Q: The site on this target, a putative gamma-glutamylcyclotransferase from Pezizomycotina, mixes charged side chains with aromatic and aliphatic ones. How can a minibinder cover the greasy surfaces without stranding the charges?

The target is: MSHTAFFYGTLMAPPVLHRVIWGSTTPPTPAHASLLHIRPAILHAHRRHKVRNADYPAILPSSPSASVRGTLVQGLTDGDIWRLDIFEGHEYARRRVRVRPLVQAQEEDNVESEEEVEAETYIWVAGAHRLEAEEWDFAEFVRDKMKRWVGGAVAERDEGFQGKGS

The starting binder is: SEEEEIDELAERVIEEMEEFLKEISDEEDEEEAEEDLKHAREYVEAWKEYKKAKIKGDSEKMEAAKEEKAEAKPKINPNLYLHMLELLY

In silico complex, binder last:
């Protein structure tokens, strides 16, 4: 069975997503590389927050004017979803939402398409008191934190025959 | 027994995580690595309690263990956390 998900946090980084669903920051085989279709997308009526003392964010339903930009990923297997559920843990619940893919506009800015796509996403269920009012910034994560998630020995392991550190 | 198997897996996972931390840590990061391992041990202990409570159908202990896992999770180095999940599951 194929699943469609919307990611709005650390899983927007392909090496992080790949590590979670495949155990490798790069596709293990060429077939894996072709399985996923990833598009930018927007989720309305939700707000993204920093999680207190964590590198990762959470979203909650919010006013209709609030929105969250993320990635829409199609082609996830049942096994991928099982690993994602374990990764997200009990702090999030997988819920069905509708998102709009973003498309390249003539003047360089992405705009919402007319298409609405049903997807599953991970909604915070561990209490609002653990969330900050401050928005979580993906560019900041990539710049300052992502190496802690997928760098070093893990990156060398995933690069092929140099994985044992020779 | 199932409970003995859970304890044995947890012990092996902690040993593997210690070895993994040696591979990814510098000397300058030893204090941070010890802190990361401390929180990882807290998570693994809560994971053991969750699994045992589930076998017994003990809902109160299951919920307490879930909270302990959630408290430990953000304190663990994320590379170590991901490795830990790969070993537990």
């Amino acid at each position: 069975m194929s699943h469609t998900a919307f990611f709005y946090g650390t899983l927007m980084a392909p090496p992080v997503l790949h590590r979670v669903i495949w155990g490798s920051t790069t596709p293990p085989t060429p077939a894996h590389a072709s399985l996923l279709h990833i598009r930018p997308a927007i989720l309305h009526a939700h707000r993204r927050h920093k999680v207190r003392n964590a590198d990762y964010p959470a979203i909650l339903p919010s006013s209709p004017s609030a929105s969250v930009r993320g990635t829409l990923v199609q082609g996830l297997t049942d096994g991928d979803i099982w690993r994602l559920d374990i990764f997200e843990g009990h702090e999030y619940a997988r819920r069905r939402v509708r998102v709009r893919p973003l498309v390249q506009a003539q003047e360089e800015d992405n705009v919402e398409s007319e298409e609405e796509v049903e997807a599953e996403t991970y909604i915070w269920v561990a209490g609002a008191h653990r969330l900050e009012a401050e928005e979580w910034d993906f560019a900041e994560f990539v710049r300052d934190k992502m190496k802690r998630w997928v760098g070093g020995a893990v990156a060398e392991r995933d690069e092929g025959f140099q994985g044992k550190g020779s | 027994s199932e409970e003995e198997e859970i304890d044995e897996l947890a012990e092996r996972v902690i040993e593997e995580m210690e070895e993994f931390l040696k591979e990814i840590s510098d000397e300058e990061d030893e204090e941070e690595a010890e802190e990361d391992l401390k929180h990882a041990r807290e998570y693994v202990e809560a994971w053991k309690e969750y699994k045992k409570a589930k076998i017994k159908g003990d809902s109160e202990k299951m919920e307490a263990a879930k909270e302990e896992k959630a408290e430990a999770k953000p304190k663990i180095n994320p590379n170590l956390y991901l490795h830990m999940l790969e070993l537990l599951y």

A: Each step tests replacements in the binder against the baseline, the best design so far. All structures and binding effects are predictions and may be mistaken.

Q: Before I order A70G+E86M, does it hurt binding?

A: Yes, predicted binding suffers. The binder's E86 forms a salt bridge with target R19, whereas methionine lies against target G23 and R83. Glycine, a poor helix former, loosens position 70's contact with target E91. Either loss could matter.

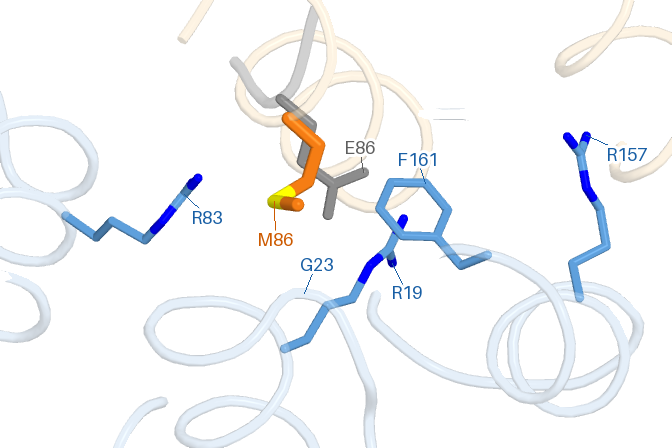
E86M near target R19, G23 and R83, with the old side chain gray, the new one orange and target residues blue. Dashes in these pictures mark polar contacts in a single prediction; the description keeps to bonds found in a majority of the models.

Q: Assume Y81Q+L85F is introduced. Is binding predicted to drop?

A: Yes, sharply. Glutamine loses the tyrosine's hydrogen bond to the backbone of target F87. Phenylalanine at 85 keeps target I86 but trades F87 for R83. The binder moves, and its helix 3 loses contacts with target Y56, H90 and E91.

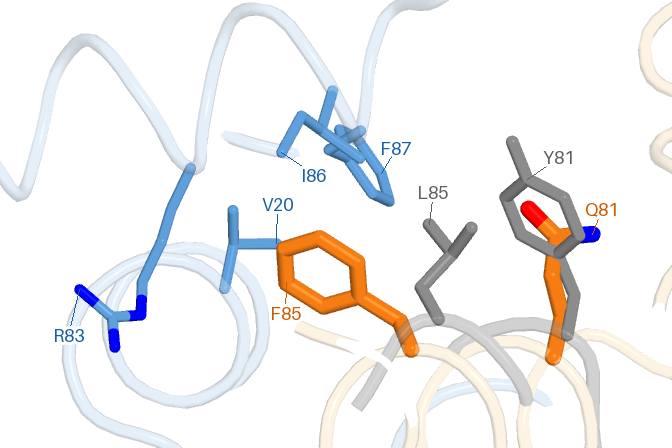
Y81Q and L85F near target R83, I86 and F87.

Q: Would you keep F20M+P78E or drop it?

A: Drop it; predicted binding suffers badly. In the baseline, F20 in helix 1 meets target V154, while P78, at the start of helix 4, rests against target R148 and W149. The variant cannot be placed reliably, so its contacts are unknown.

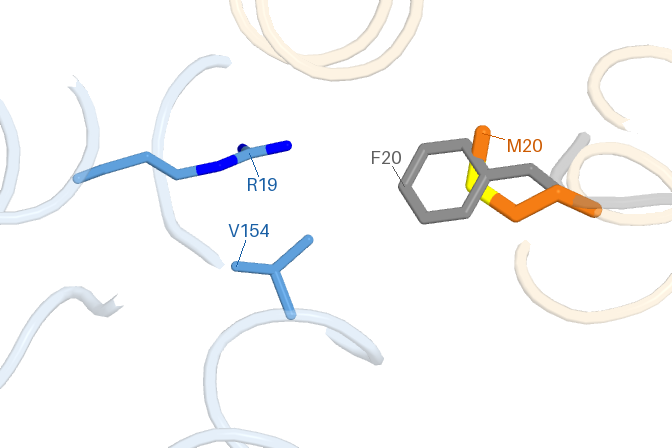
F20M near target R19 and V154, with the variant overlaid on the earlier design's pose.

Q: I need at least the baseline's binding. Does K66Q+N79H clear that bar?

A: No, it is predicted to fall short. Glutamine preserves position 66's contact with target H90. Histidine at 79 still bonds to target R19 and R148, but loses the hydrogen bonds from its own backbone to R19 and to target G151's backbone. The ring may fit awkwardly.

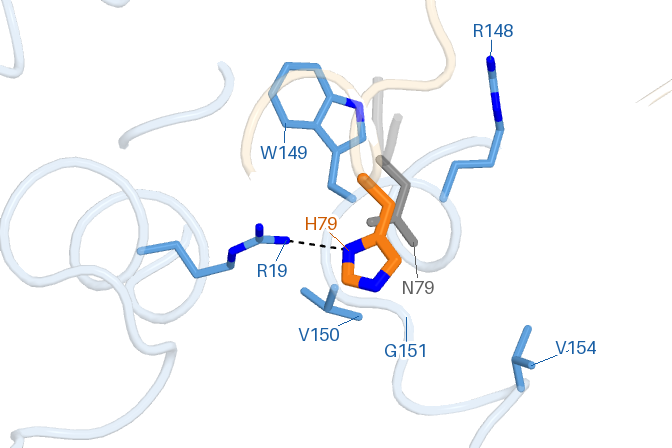
N79H near target R19, R148 and G151.

Q: Would ordering P74M+Y89V cost me binding?

A: Yes, according to the prediction. Proline in helix 3 sits against target A54 and Y56, which methionine merely grazes. At the binder's tail, tyrosine covers target W82 and I86, while the smaller valine reaches only W82.

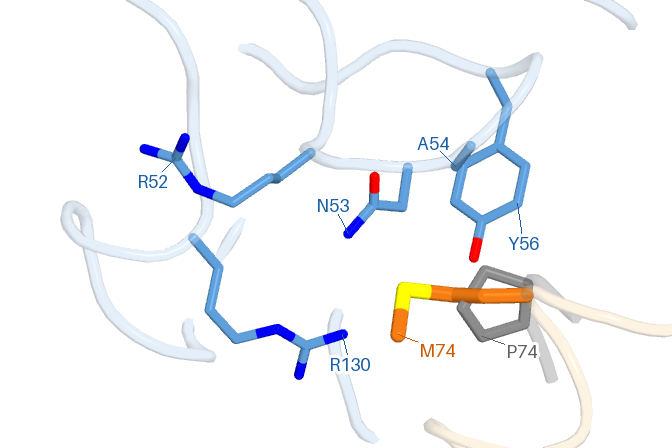
P74M near target N53, A54 and Y56.

Q: Suppose K66A+Y81K goes in. Is binding expected to fall?

A: Yes, it is predicted to fall. Alanine no longer reaches target H90, and lysine at 81 loses the hydrogen bond to target F87's backbone. The binder's E32 and D36 gain salt bridges to target R148, apparently too little to offset these and further losses along helix 3.

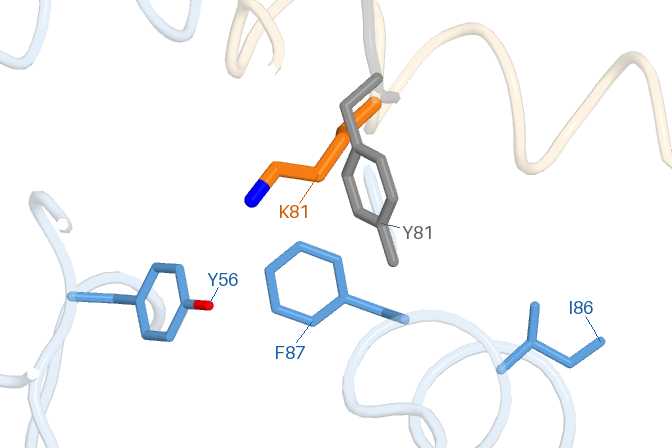
Y81K near target Y56, I86 and F87.

Q: Is P78A+E86L one to keep?

A: No; modelled binding is far worse, and no dependable arrangement emerges. Alanine lacks the ring that meets target R148 and W149, and leucine cannot form a salt bridge with target R19. Their separate costs are unknown.

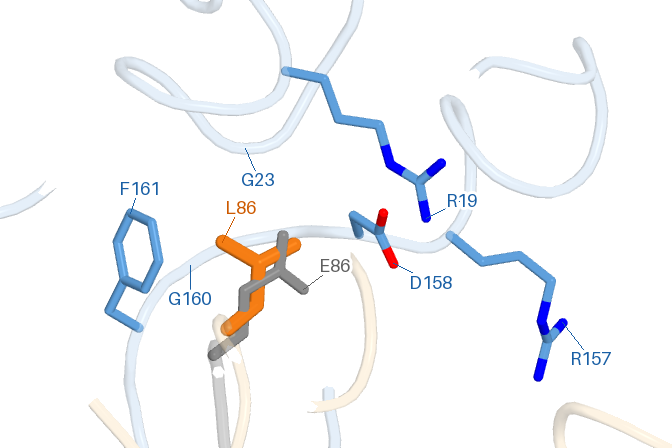
E86L near target R19 and G23.

Q: Does P74G+P78R at least match the baseline?

A: No, it is predicted to fall far short. Glycine only skims target N53 and Y56. Arginine at 78 keeps target W149 but exchanges R148 for Y56, and the binder repositions. Losing both prolines may loosen the junction between helices 3 and 4.

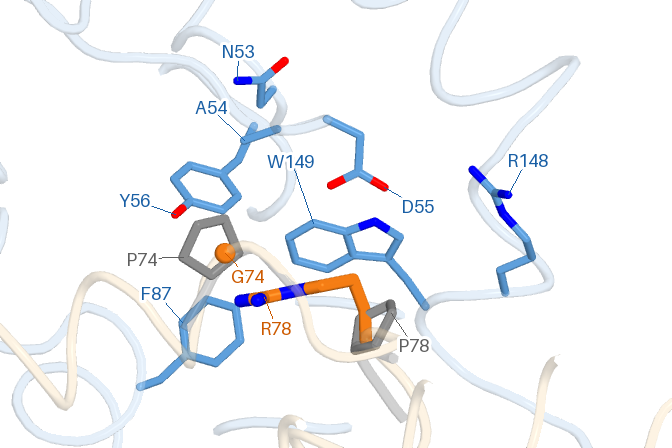
P74G and P78R near target Y56, R148 and W149.

Q: Before E23S+N79H goes on the order sheet, does it harm binding?

A: Yes, computed binding weakens. Serine gives up only a faint contact with target A153. Histidine keeps the backbone pairing with target R148 but here makes no hydrogen bond to target R19, which seems the likelier cause.

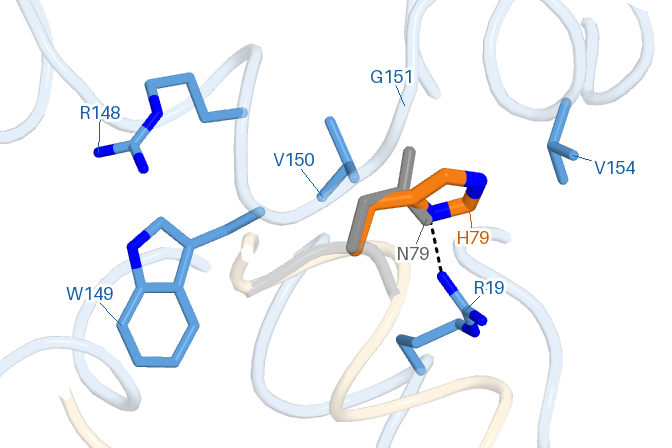
N79H near target R19, R148, G151 and V154.

Q: Assume N79S+L82I is introduced. Does predicted binding drop?

A: No, it rises, and this becomes the baseline. Serine retains asparagine's hydrogen bonds to target R19 and R148, though not to G151. Isoleucine, like leucine, lies against target R19 and F87. The contacts don't explain the gain, and neither replacement can be credited alone.

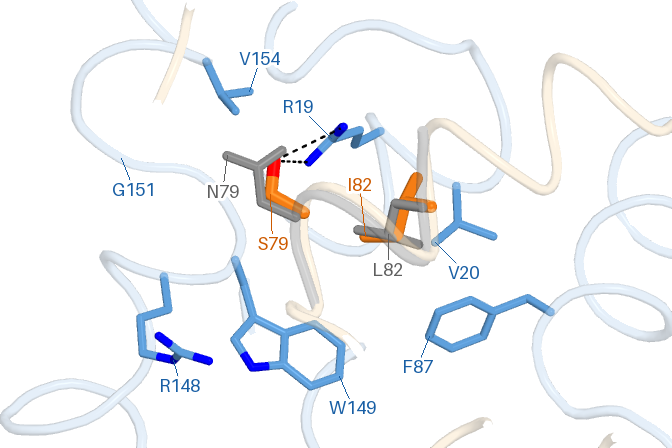
N79S and L82I near target R19, F87 and R148.

Q: Keep or drop E27L+N77F?

A: Keep it; predicted binding improves, so the baseline now carries both pairs. Leucine in helix 1 meets target G151, where glutamate had no lasting contact. Phenylalanine in the loop before helix 4 settles against target R148, which asparagine only brushed. Both plausibly bury more surface. The binder's S79 also gains a hydrogen bond to target G151, and its F20 meets target G152, although its A70 and P74 lose contacts.

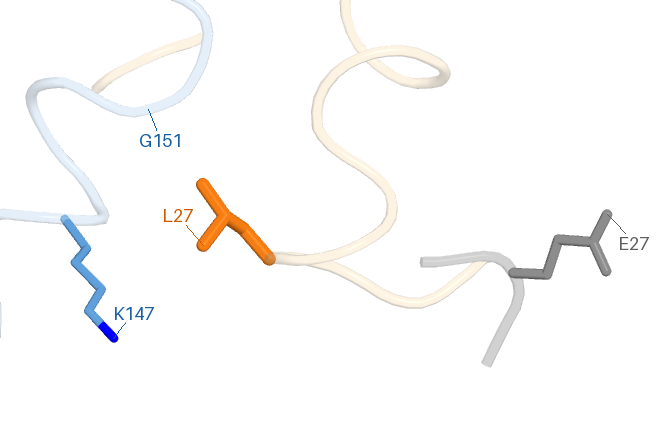
E27L near target K147 and G151, with the old binder overlaid on the new pose.

Q: Does K73H+P78Y reach that bar?

A: No, the prediction puts it far below, with no trustworthy placement. The binder's K73 lies along target Y56, hydrogen-bonds to target E88's backbone and forms a salt bridge with target E91. Histidine is shorter and mostly neutral, while tyrosine may crowd proline's spot beside target W149.

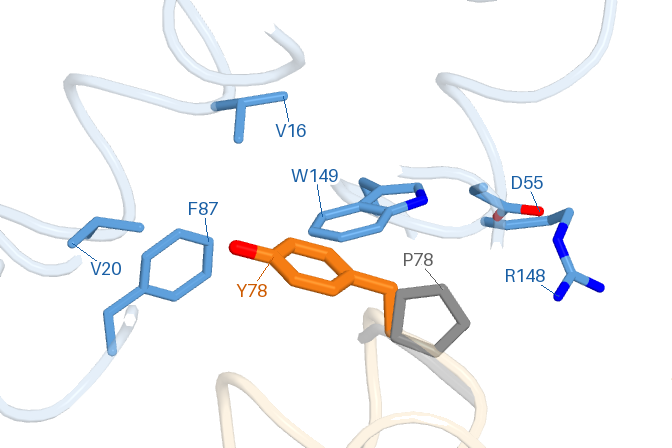
P78Y near target F87, R148 and W149, with the variant overlaid on the earlier design's pose.

Q: If I order F20N+I24Y, does binding suffer?

A: Yes, in the model it does. Phenylalanine covers target G152, and isoleucine lightly touches target G151 and G152. Neither newcomer holds a contact, and the binder sits differently. This glycine stretch may prefer nonpolar neighbors.

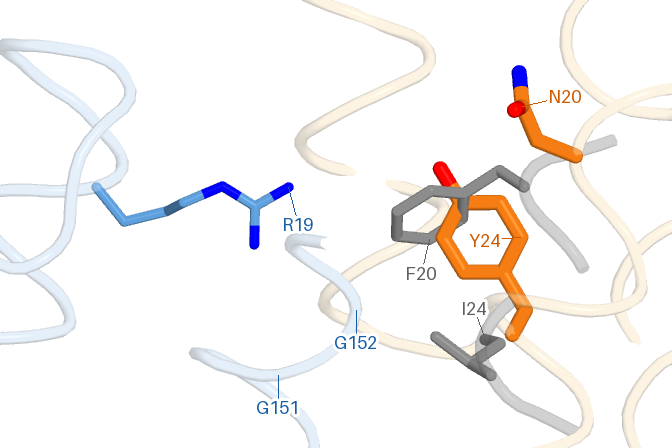
F20N and I24Y near target R19, G151 and G152.

Q: With L27F+L85K, is binding predicted to decline?

A: Yes, steeply. Phenylalanine keeps target G151 and adds K147. Lysine stays against target I86 and bonds to its backbone, but the binder's K73 and Y81 lose their hydrogen bonds to the target backbone. A charge at 85 may unsettle this greasy patch, outweighing the added contacts.

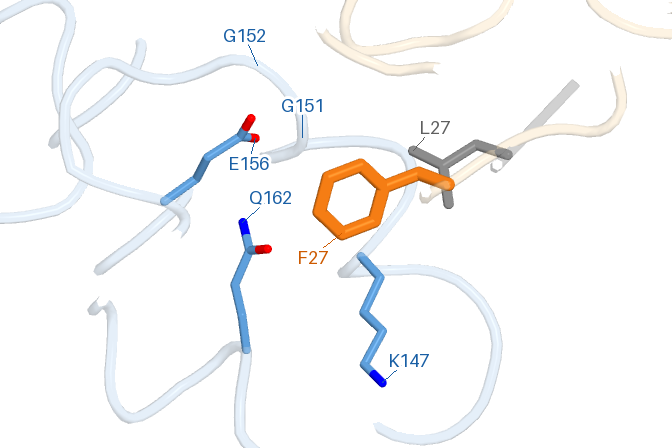
L27F near target K147, G151 and G152.

Q: Would you hold on to K73N+F77E?

A: No; predicted binding is much poorer, and the complex is too uncertain to read. Asparagine lacks lysine's reach and charge for target E91. Glutamate could in principle pair with target R148, but it removes the aromatic ring lying against that residue.

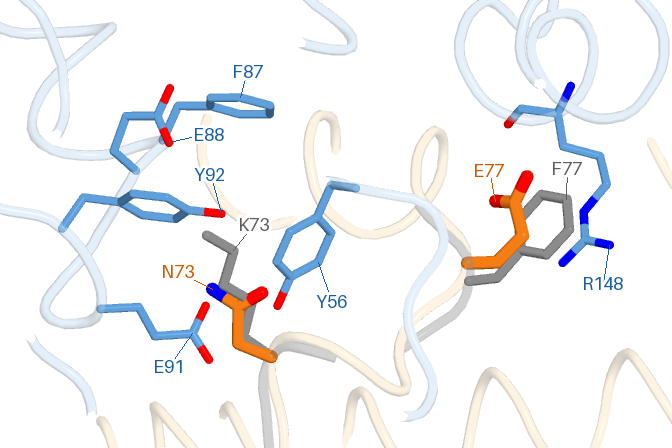
K73N and F77E near target Y56, E88, E91 and R148.

Q: Is P74Y+Y89A at least as good as the baseline?

A: No, it is predicted to be weaker. Tyrosine at 74 meets target A54, which proline now only grazes. Alanine at 89 keeps target W82 but loses I86, as valine did, suggesting that a large side chain is useful there.

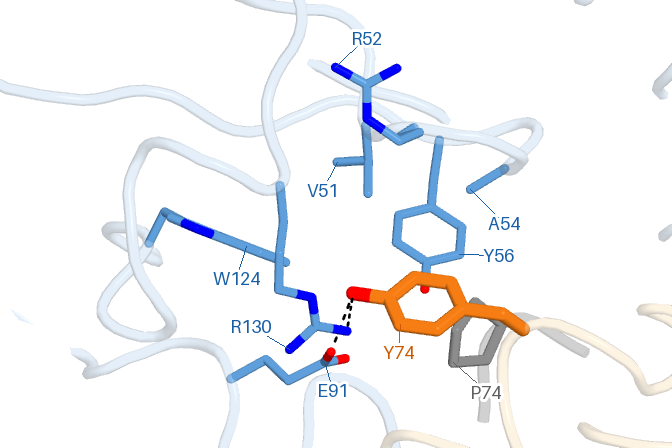
P74Y near target A54, Y56 and E91.

Q: Before I order K69R+K73N, will it hurt binding?

A: Yes, binding is expected to suffer. Despite keeping the charge, arginine loses lysine's hydrogen bond to target H90. Asparagine gives up target Y56, E88 and E91 for a glancing contact with target G89. Lysine's length and charge probably both matter at 73.

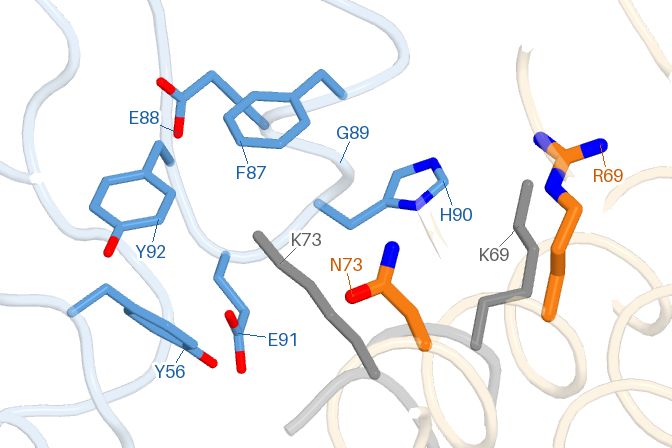
K69R and K73N near target Y56, E88, H90 and E91.

Q: Which design comes out best?

A: The one carrying E27L+N77F+N79S+L82I. Its interface is confidently modelled, and it is predicted to bind far better than the start.

Its sequence is: SEEEEIDELAERVIEEMEEFLKEISDLEDEEEAEEDLKHAREYVEAWKEYKKAKIKGDSEKMEAAKEEKAEAKPKIFPSLYIHMLELLY

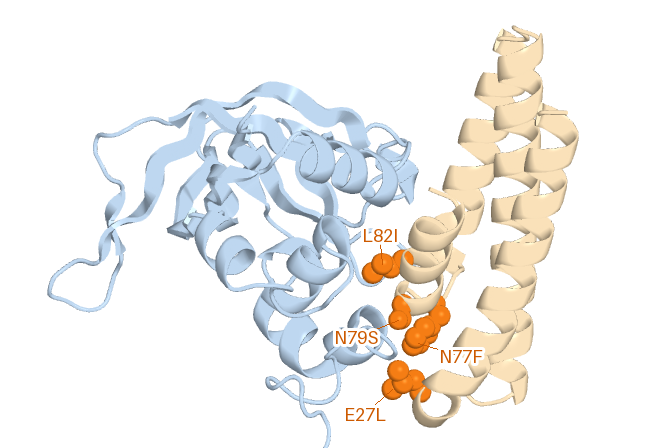
The final complex, with the target pale blue, the binder pale orange and side chains that differ from the start as orange spheres.

Q: What does this target want from a binder?

A: The predictions favor an interface centered on the binder's helix 4, with proline at 78 against target R148 and W149, and a small polar serine at 79 bonding to target R19, R148 and G151. They favor tyrosine at 81 for target F87's backbone, aliphatic residues at 82 and 85 against target F87 and I86, glutamate at 86 for target R19, and a large aromatic at 89 over target W82 and I86.

On the flanks, they favor lysine at 73 for target Y56, E88 and E91, lysines at 66 and 69 beside target H90, phenylalanine at 77 against target R148, and nonpolar residues at 20 and 27 against target G152 and G151.

They argue most strongly against replacing the binder's P78, and also against shortening K73, histidine at 79, an aromatic or charge at 85, and shrinking Y89. Because every replacement comes paired with another, each single-position preference remains an inference.